# Nanobody variants against ferrous iron transport protein A

The target is ferrous iron transport protein A from Robiginitomaculaceae.

Target sequence: MTLRDLQKGCTARVTGFHYDDDELETRLREIGFAEGDEVELMHVGLFGQNPITVKLNGALIAMRKNEAGVVIIENPIT

Starting nanobody, numbered sequentially along the chain: DVQLVESGGGLVQAGGSLRLSCAASGFTLRDSNMYWGRQAPGKGREWVSGIFGGDGTTAYASSVKGRFTISRDNAKNTLYLQMNNLKPEDTALYYCAKVNWDRPIFDAIRDADYWGQGTQVTVSS

This is the structural model for those sequences.
Amino acid sequence: MTLRDLQKGCTARVTGFHYDDDELETRLREIGFAEGDEVELMHVGLFGQNPITVKLNGALIAMRKNEAGVVIIENPIT
Amino acid sequence: DVQLVESGGGLVQAGGSLRLSCAASGFTLRDSNMYWGRQAPGKGREWVSGIFGGDGTTAYASSVKGRFTISRDNAKNTLYLQMNNLKPEDTALYYCAKVNWDRPIFDAIRDADYWGQGTQVTVSS
Repeated sequence: MTLRDLQKGCTARVTGFHYDDDELETRLREIGFAEGDEVELMHVGLFGQNPITVKLNGALIAMRKNEAGVVIIENPIT
Repeated sequence: DVQLVESGGGLVQAGGSLRLSCAASGFTLRDSNMYWGRQAPGKGREWVSGIFGGDGTTAYASSVKGRFTISRDNAKNTLYLQMNNLKPEDTALYYCAKVNWDRPIFDAIRDADYWGQGTQVTVSS
């Protein structure tokens, strides 16, 4: 599953990134995503619109849903 | 033309309360994602709270959830942070921030396009 699938208020652990967009993976790593990090979904835009907003390492990161689809997560934890 | 001016900081004893204000000009606050951040001496900038444009959904850092409340007055174009049960570790320069969402990925505090000069909050033990 990916970060796009995480429900609001849930926390999950990053396990990797999809291979088919090296530029996006590079940007995600630059902003702070890494395997083993916990991420919490804080907000989704109205009517399914971008951005989504996540808490990562005490920071609040905004991204598009398709960008969240690159971040592989393990099953949500509370 | 975008300007953010924080006020309402001060010295308060632990357990006390303060209400911070952020007067915004040059844009409509209701339509914007707005954030409070803080920076304690010797530490990096930390996200505290956010209120999202459109639906007004709020979010809080774990360290302040249940004690702080973000709100806005769209008629006055002003953002607020009500801080209750203050602790010495809440001592910091508090600032509001605005980010234009015109890029793929960004950090709400580090990548903010606009922020004020901040208002000092000092909590004595």

All structures and binding effects described here are computed predictions, not experimental measurements.

(1) Q: In the binder's CDR3, Ile105 rests against target Leu24, Arg27, Leu28, Ile31, Met63 and Glu67, while Ala108 shares a backbone hydrogen bond with target Leu60. What do Ile105His and Ala108Leu do together?
A: Predicted affinity is lower, so the starting design remains the parent, the design on which the next variant is built. No reliable pose emerges. A polar histidine may suit this largely hydrophobic patch poorly, or leucine may be too bulky at 108, but the two effects cannot be separated.

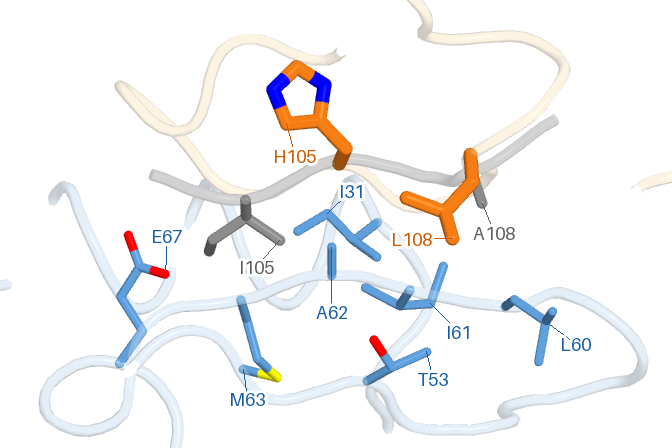
Ile105His and Ala108Leu near target Ile31, Leu60 and Met63, with old side chains in gray, new ones in orange and target residues in blue. Each close-up shows one of several predicted models, with close polar atoms joined by dashes; the description keeps to bonds found in a majority of the models.

(2) Q: Besides making its backbone bond, binder Ala108 lies against target Leu60. How does Ala108Asp fare alone?
A: The predicted effect is negative, and alanine stays. The variant cannot be placed with confidence, but a plausible cost is that aspartate would have to shed water beside a leucine that offers its charge no partner.

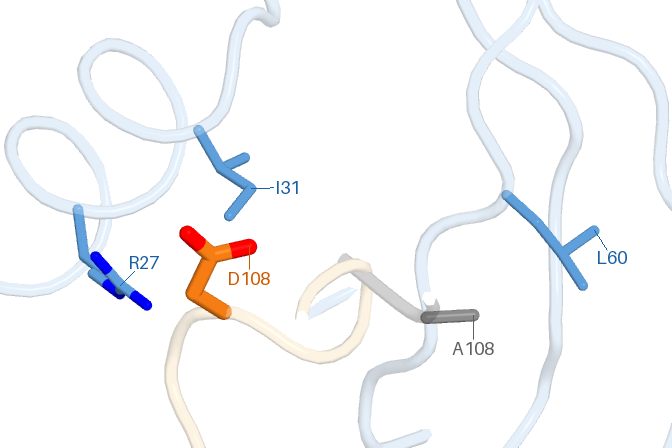
Ala108Asp laid onto the parent's pose, with target Arg27, Ile31 and Leu60.

(3) Q: Binder Ala59, in CDR2, grazes target Met42, and binder Phe106, in CDR3, meets target Ala62 through packing and a backbone hydrogen bond. What follows from Ala59Lys with Phe106Ala?
A: This variant has lower predicted affinity and is set aside. Its binding geometry is uncertain. Losing the ring probably removes useful packing, though a long, charged lysine beside the target's methionine could also be responsible.

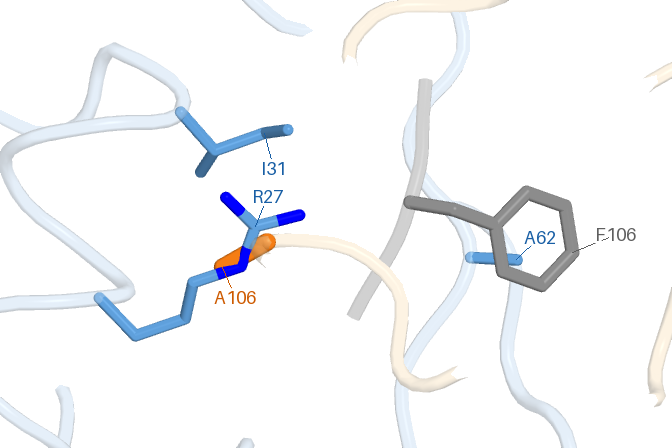
Phe106Ala superimposed on the parent's pose, with target Arg27, Ile31 and Ala62.

(4) Q: Binder Thr57, in CDR2, sits against target His43, while Pro104, in CDR3, only brushes target Ala62, Met63, Arg64 and Glu67. What happens with Thr57Asp and Pro104Gly?
A: Predicted affinity is higher, and this variant becomes the parent. Asp57 keeps the contact with target His43 and adds a salt bridge to target Lys8, while Gly104 makes little contact. The new charge pair is the most visible explanation, although glycine also frees the loop's backbone and neither mutation is tested alone.

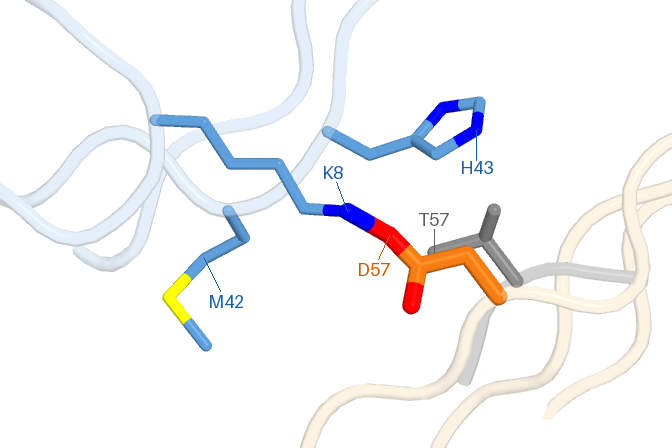
Thr57Asp with target Lys8, Met42 and His43.

(5) Q: Phe52, in the binder's CDR2, lies across the target strand residues His43 and Thr53, and binder Gly104 skims target Ala62, Arg64 and Glu67. What is the effect of Phe52Gln plus Gly104Phe?
A: The predicted effect is strongly negative, and the parent is kept. With no dependable pose, the cause is open. Glutamine may be a poor substitute for a flat ring on the strands, or the CDR3 loop may not accommodate phenylalanine at 104.

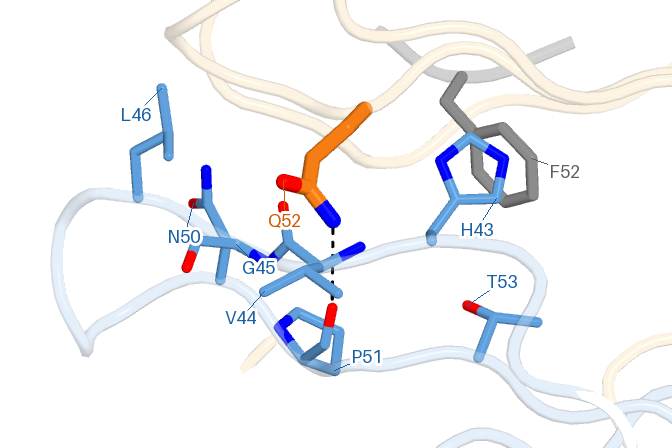
Phe52Gln with nearby target residues, including His43 and Thr53.

(6) Q: With binder Phe52 on target His43 and Thr53, and binder Ala108 on target Leu60, how does Phe52Ser with Ala108Leu compare?
A: Predicted affinity is much lower, so neither mutation is retained. The binder shifts: Ser52 now meets target Phe47, and Leu108 reaches target Leu46 while keeping its contacts with Leu60. Binder Trp101 gains packing with target Ala62, but binder Tyr35, Trp47 and Asp55 lose interactions with target Leu60, Lys55 and His43, respectively. Shrinking one side chain and enlarging another seems to upset the fit of the whole surface.

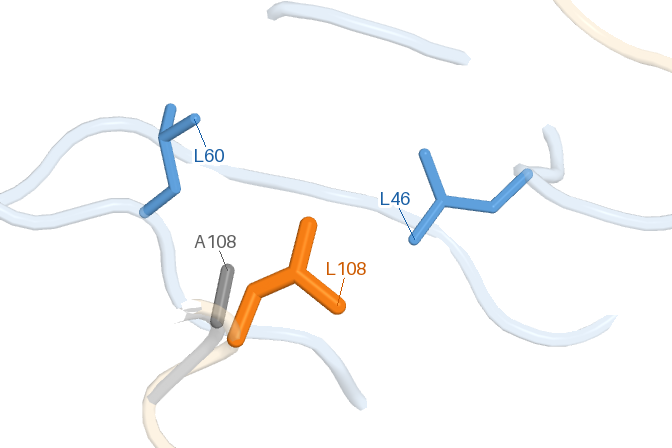
Ala108Leu with target Leu46 and Leu60.

(7) Q: Binder Gly104 makes only glancing contact with target Ala62, Arg64 and Glu67. What does Gly104Lys do?
A: Predicted affinity is essentially unchanged, and the parent keeps glycine. Lys104 just grazes target Ala62 and forms no salt bridge with target Glu67. The position apparently has room for a long side chain and does not depend on glycine's flexibility.

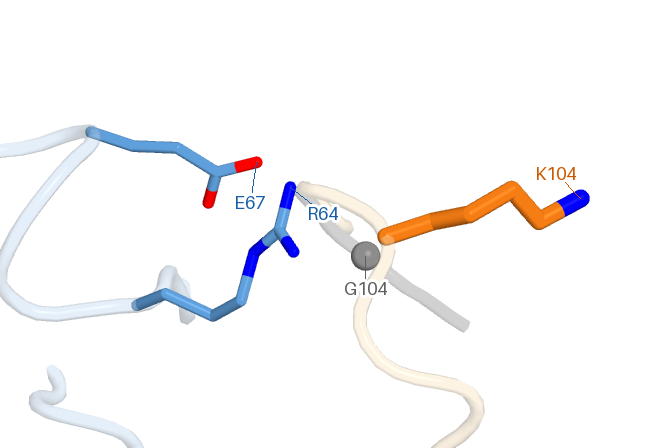
Gly104Lys with target Arg64 and Glu67.

(8) Q: In the parent's CDR3, Trp101 leans on target Gln49 and Pro51. What comes of Trp101Asp?
A: The predicted effect is strongly positive, giving a new parent. Asp101 has no steady contact with the target, so direct contacts do not explain the gain. The bulky tryptophan may have hindered the loop's seating, or aspartate may be better suited to a position exposed to water. A residue that touches the target is not necessarily helping.

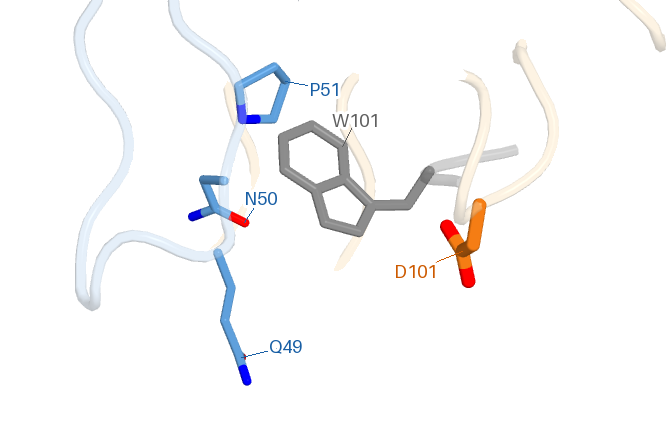
Trp101Asp with target Gln49, Asn50 and Pro51.

(9) Q: Binder Val99, near the start of CDR3, has no lasting contact with the target. How does Val99Ile fare?
A: Predicted affinity is lower, and valine is kept. Ile99 makes no lasting contact either, but binder Ile105 loses its packing against target Leu24. The extra carbon may act indirectly, by nudging the loop from its base.

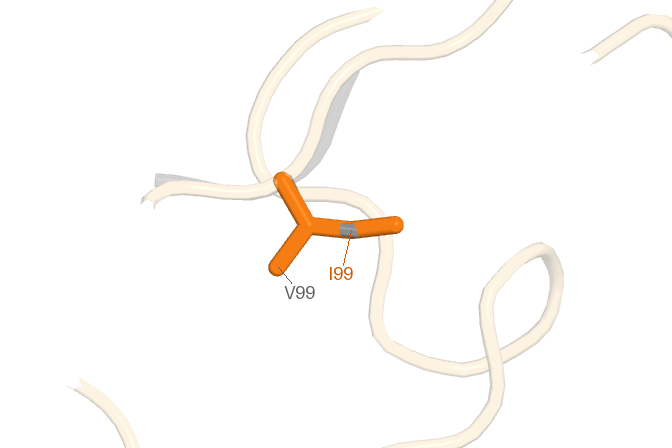
Val99Ile, with no target residue close enough to be drawn.

(10) Q: Binder Gly104 lightly touches target Ala62, Met63, Arg64 and Glu67, and binder Phe106 is packed and backbone-bonded to target Ala62. What do Gly104Gln and Phe106Tyr do?
A: Together they give higher predicted affinity, and both pass into the parent. Gln104 lies against target Arg64 and hydrogen-bonds to it. Tyr106 keeps both interactions with target Ala62 and also reaches target Asn50. Nearby, binder Arg103 gains a backbone hydrogen bond to that asparagine, and binder Ile105 trades target Leu24 for Ile61. Both new side chains plausibly suit these polar target loops, but the credit cannot be divided between them.

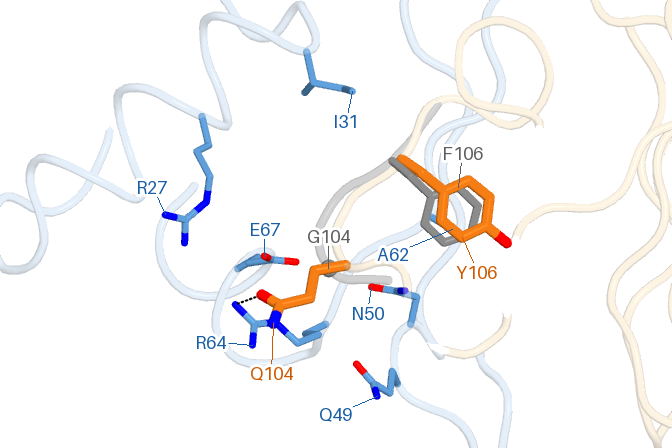
Gly104Gln and Phe106Tyr with target residues including Asn50, Ala62 and Arg64.

(11) Q: Binder Phe52 covers target His43 and Thr53, while Asp102, in CDR3, just reaches target Gln49. What results from Phe52Gly with Asp102Glu?
A: Predicted affinity is far lower, and the parent stands. Gly52 has no stable target contact, and Glu102 only brushes target Gln49 and Arg64. Binder Asp55 also loses its packing with target His43, and binder Ser62 its hydrogen bond to target Lys55. The missing ring is the likelier cause, since it may support these neighboring contacts, although Glu102 could contribute.

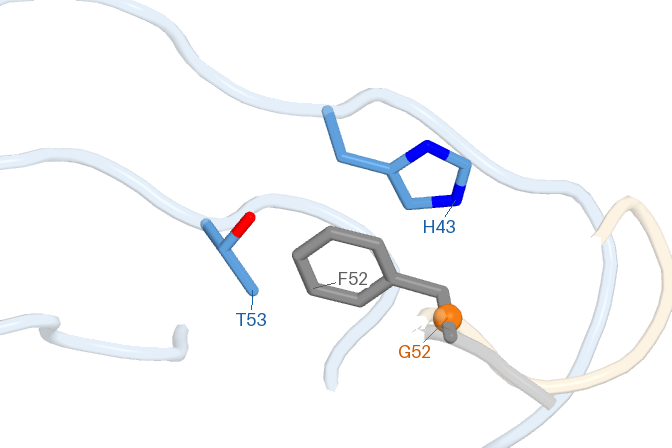
Phe52Gly with target His43 and Thr53.

(12) Q: Tyr35, in the binder's CDR1, presses on target Leu60, and binder Asp102 grazes target Gln49. What about Tyr35His with Asp102Glu?
A: The pair has a negative predicted effect and is dropped. His35 scarcely reaches target Leu60, and Glu102 skims target Arg64. Binder Asp55 gains packing with target Leu46, and binder Arg110 a hydrogen bond to the backbone of target Ile31. However, binder Trp47, Arg103 and Gln104 lose interactions with target Lys55, Asn50 and Arg64, respectively. The smaller, more polar ring may cover the leucine less well, while Glu102 may disturb CDR3.

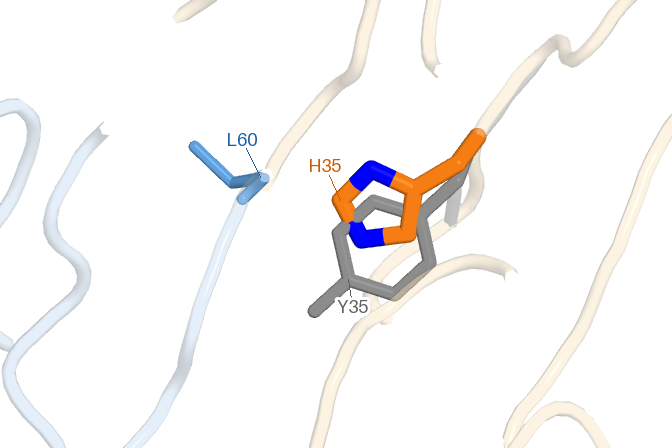
Tyr35His with target Leu60.

(13) Q: Binder Phe52 contacts target His43 and Thr53, and binder Tyr106 contacts target Asn50 and Ala62. How do Phe52Tyr and Tyr106Leu fare?
A: The predicted effect is large and negative, leaving the parent in place. Tyr52 keeps target His43 but not Thr53, and Leu106 keeps target Ala62 but not Asn50. Binder Arg103, Gln104 and Ile105 also lose interactions with target Asn50, Arg64 and Ile61, respectively. The added hydroxyl may fit poorly at 52, and leucine may fail to brace the loop as tyrosine does.

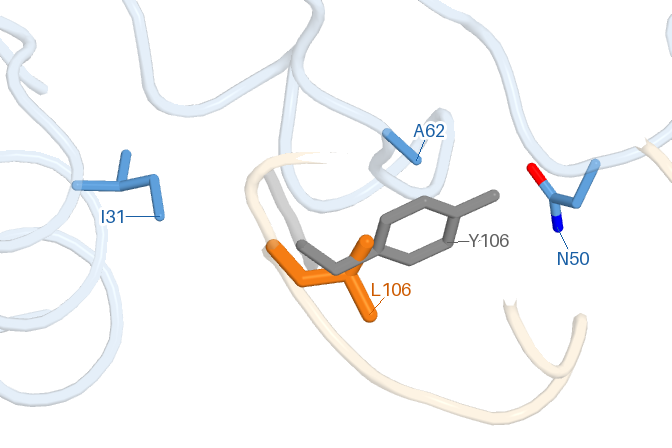
Tyr106Leu with target Ile31, Asn50 and Ala62.

(14) Q: Binder Asp102 is in faint contact with target Gln49, and binder Tyr106 rests on target Asn50 and Ala62. What happens when Asp102Tyr accompanies Tyr106Leu?
A: Predicted affinity is much lower, and the parent is unchanged. Tyr102 adds packing with target Pro51 and Ala62, yet Leu106 again misses target Asn50, and the same neighboring CDR3 interactions disappear as in variant 13. The repeated pattern points toward Tyr106Leu, though neither variant isolates it.

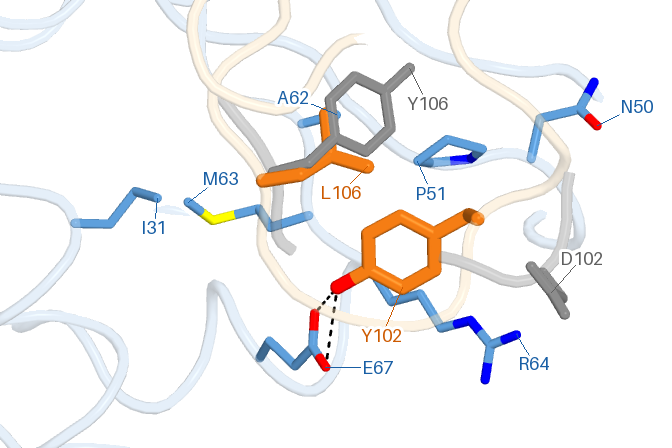
Asp102Tyr and Tyr106Leu with target residues including Asn50, Pro51 and Ala62.

(15) Q: Binder Ile105 now nestles among target Ile31, Ile61, Met63 and Glu67, with a backbone hydrogen bond to target Asn50. What does Ile105Asn do alone?
A: Its predicted effect is strongly negative, so isoleucine stays. No trustworthy pose is available. Asparagine is similar in size but polar, which suggests that this patch between the target's helices and strand needs a hydrophobic partner.

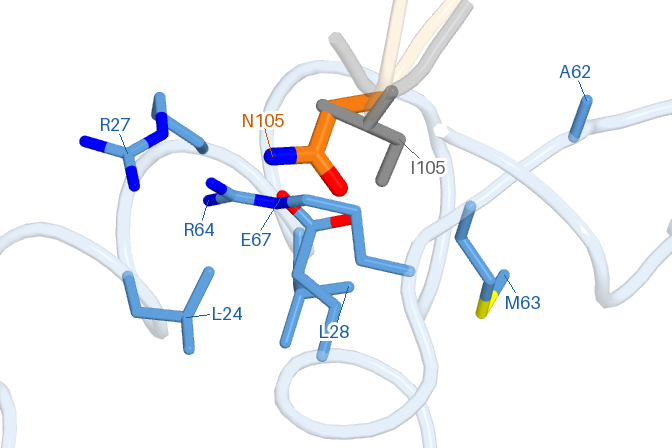
Ile105Asn laid onto the parent's pose, with target residues including Leu28, Met63 and Glu67.

(16) Q: Binder Gln104 hydrogen-bonds to target Arg64, and binder Ile105 sits against target Ile31, Ile61, Met63 and Glu67. What is the effect of Gln104Glu with Ile105Asn?
A: Predicted affinity is far lower than the parent's, and the variant is not kept. Its pose is uncertain. Glutamate could in principle pair with target Arg64, but any such benefit fails to offset Ile105Asn, which already causes a large predicted loss alone.

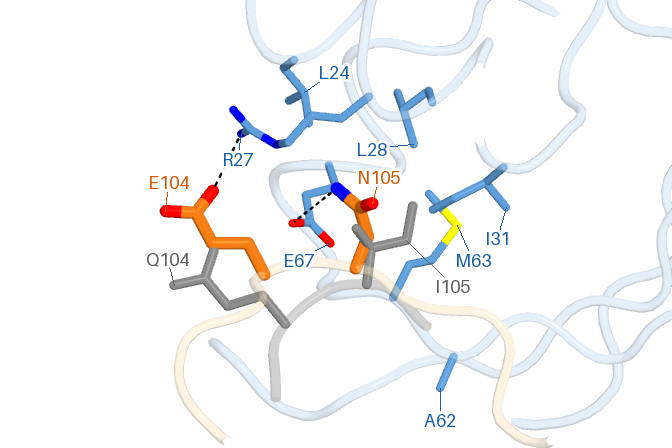
Gln104Glu and Ile105Asn with target residues including Ile31, Met63 and Glu67.

The best design overall is variant 10, which carries Thr57Asp, Trp101Asp, Pro104Gln (by way of glycine) and Phe106Tyr. Its predicted affinity is much higher than that of the starting design, and its interface is modelled with confidence.

Final sequence: DVQLVESGGGLVQAGGSLRLSCAASGFTLRDSNMYWGRQAPGKGREWVSGIFGGDGDTAYASSVKGRFTISRDNAKNTLYLQMNNLKPEDTALYYCAKVNDDRQIYDAIRDADYWGQGTQVTVSS

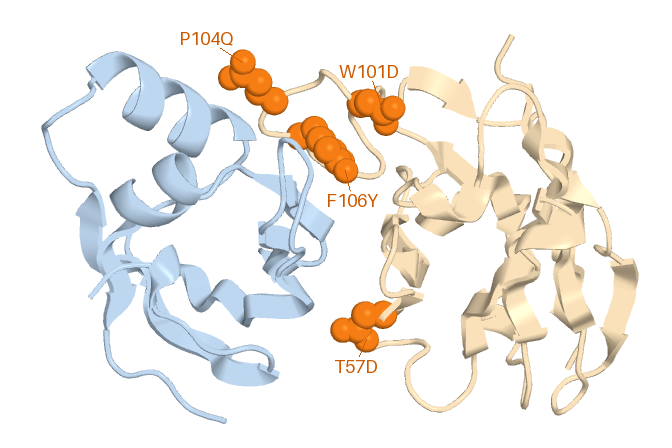
The final complex, with the target in pale blue, the binder in pale orange and the side chains that differ from the start as orange spheres.

Against this target, the predictions favor a CDR3 that pairs with the target's strand, through backbone bonds from binder 106 and 108 to target Ala62 and Leu60. Along that stretch they favor hydrophobic isoleucine at 105, small alanine at 108 and an aromatic ring, preferably tyrosine, at 106. Other binder rings cover the strands: Phe52 on target His43 and Thr53, and Tyr35 and the unmutated Trp47 on target Leu60. The preferences at 35, 52 and 106 rest on paired mutations, although every variant that replaces Phe52 has far lower predicted affinity.

Around this core, the predictions favor polar partners for the target's basic loop residues, with binder Asp57 at target Lys8 and binder Gln104 at target Arg64, again on evidence from pairs. Single mutations favor aspartate over tryptophan at binder 101 and valine over isoleucine at 99, even though neither preferred residue steadily touches the target. The binder changes they argue against are a polar residue at 105, a charged or bulky one at 108, replacement of Phe52 and loss of the ring at 106.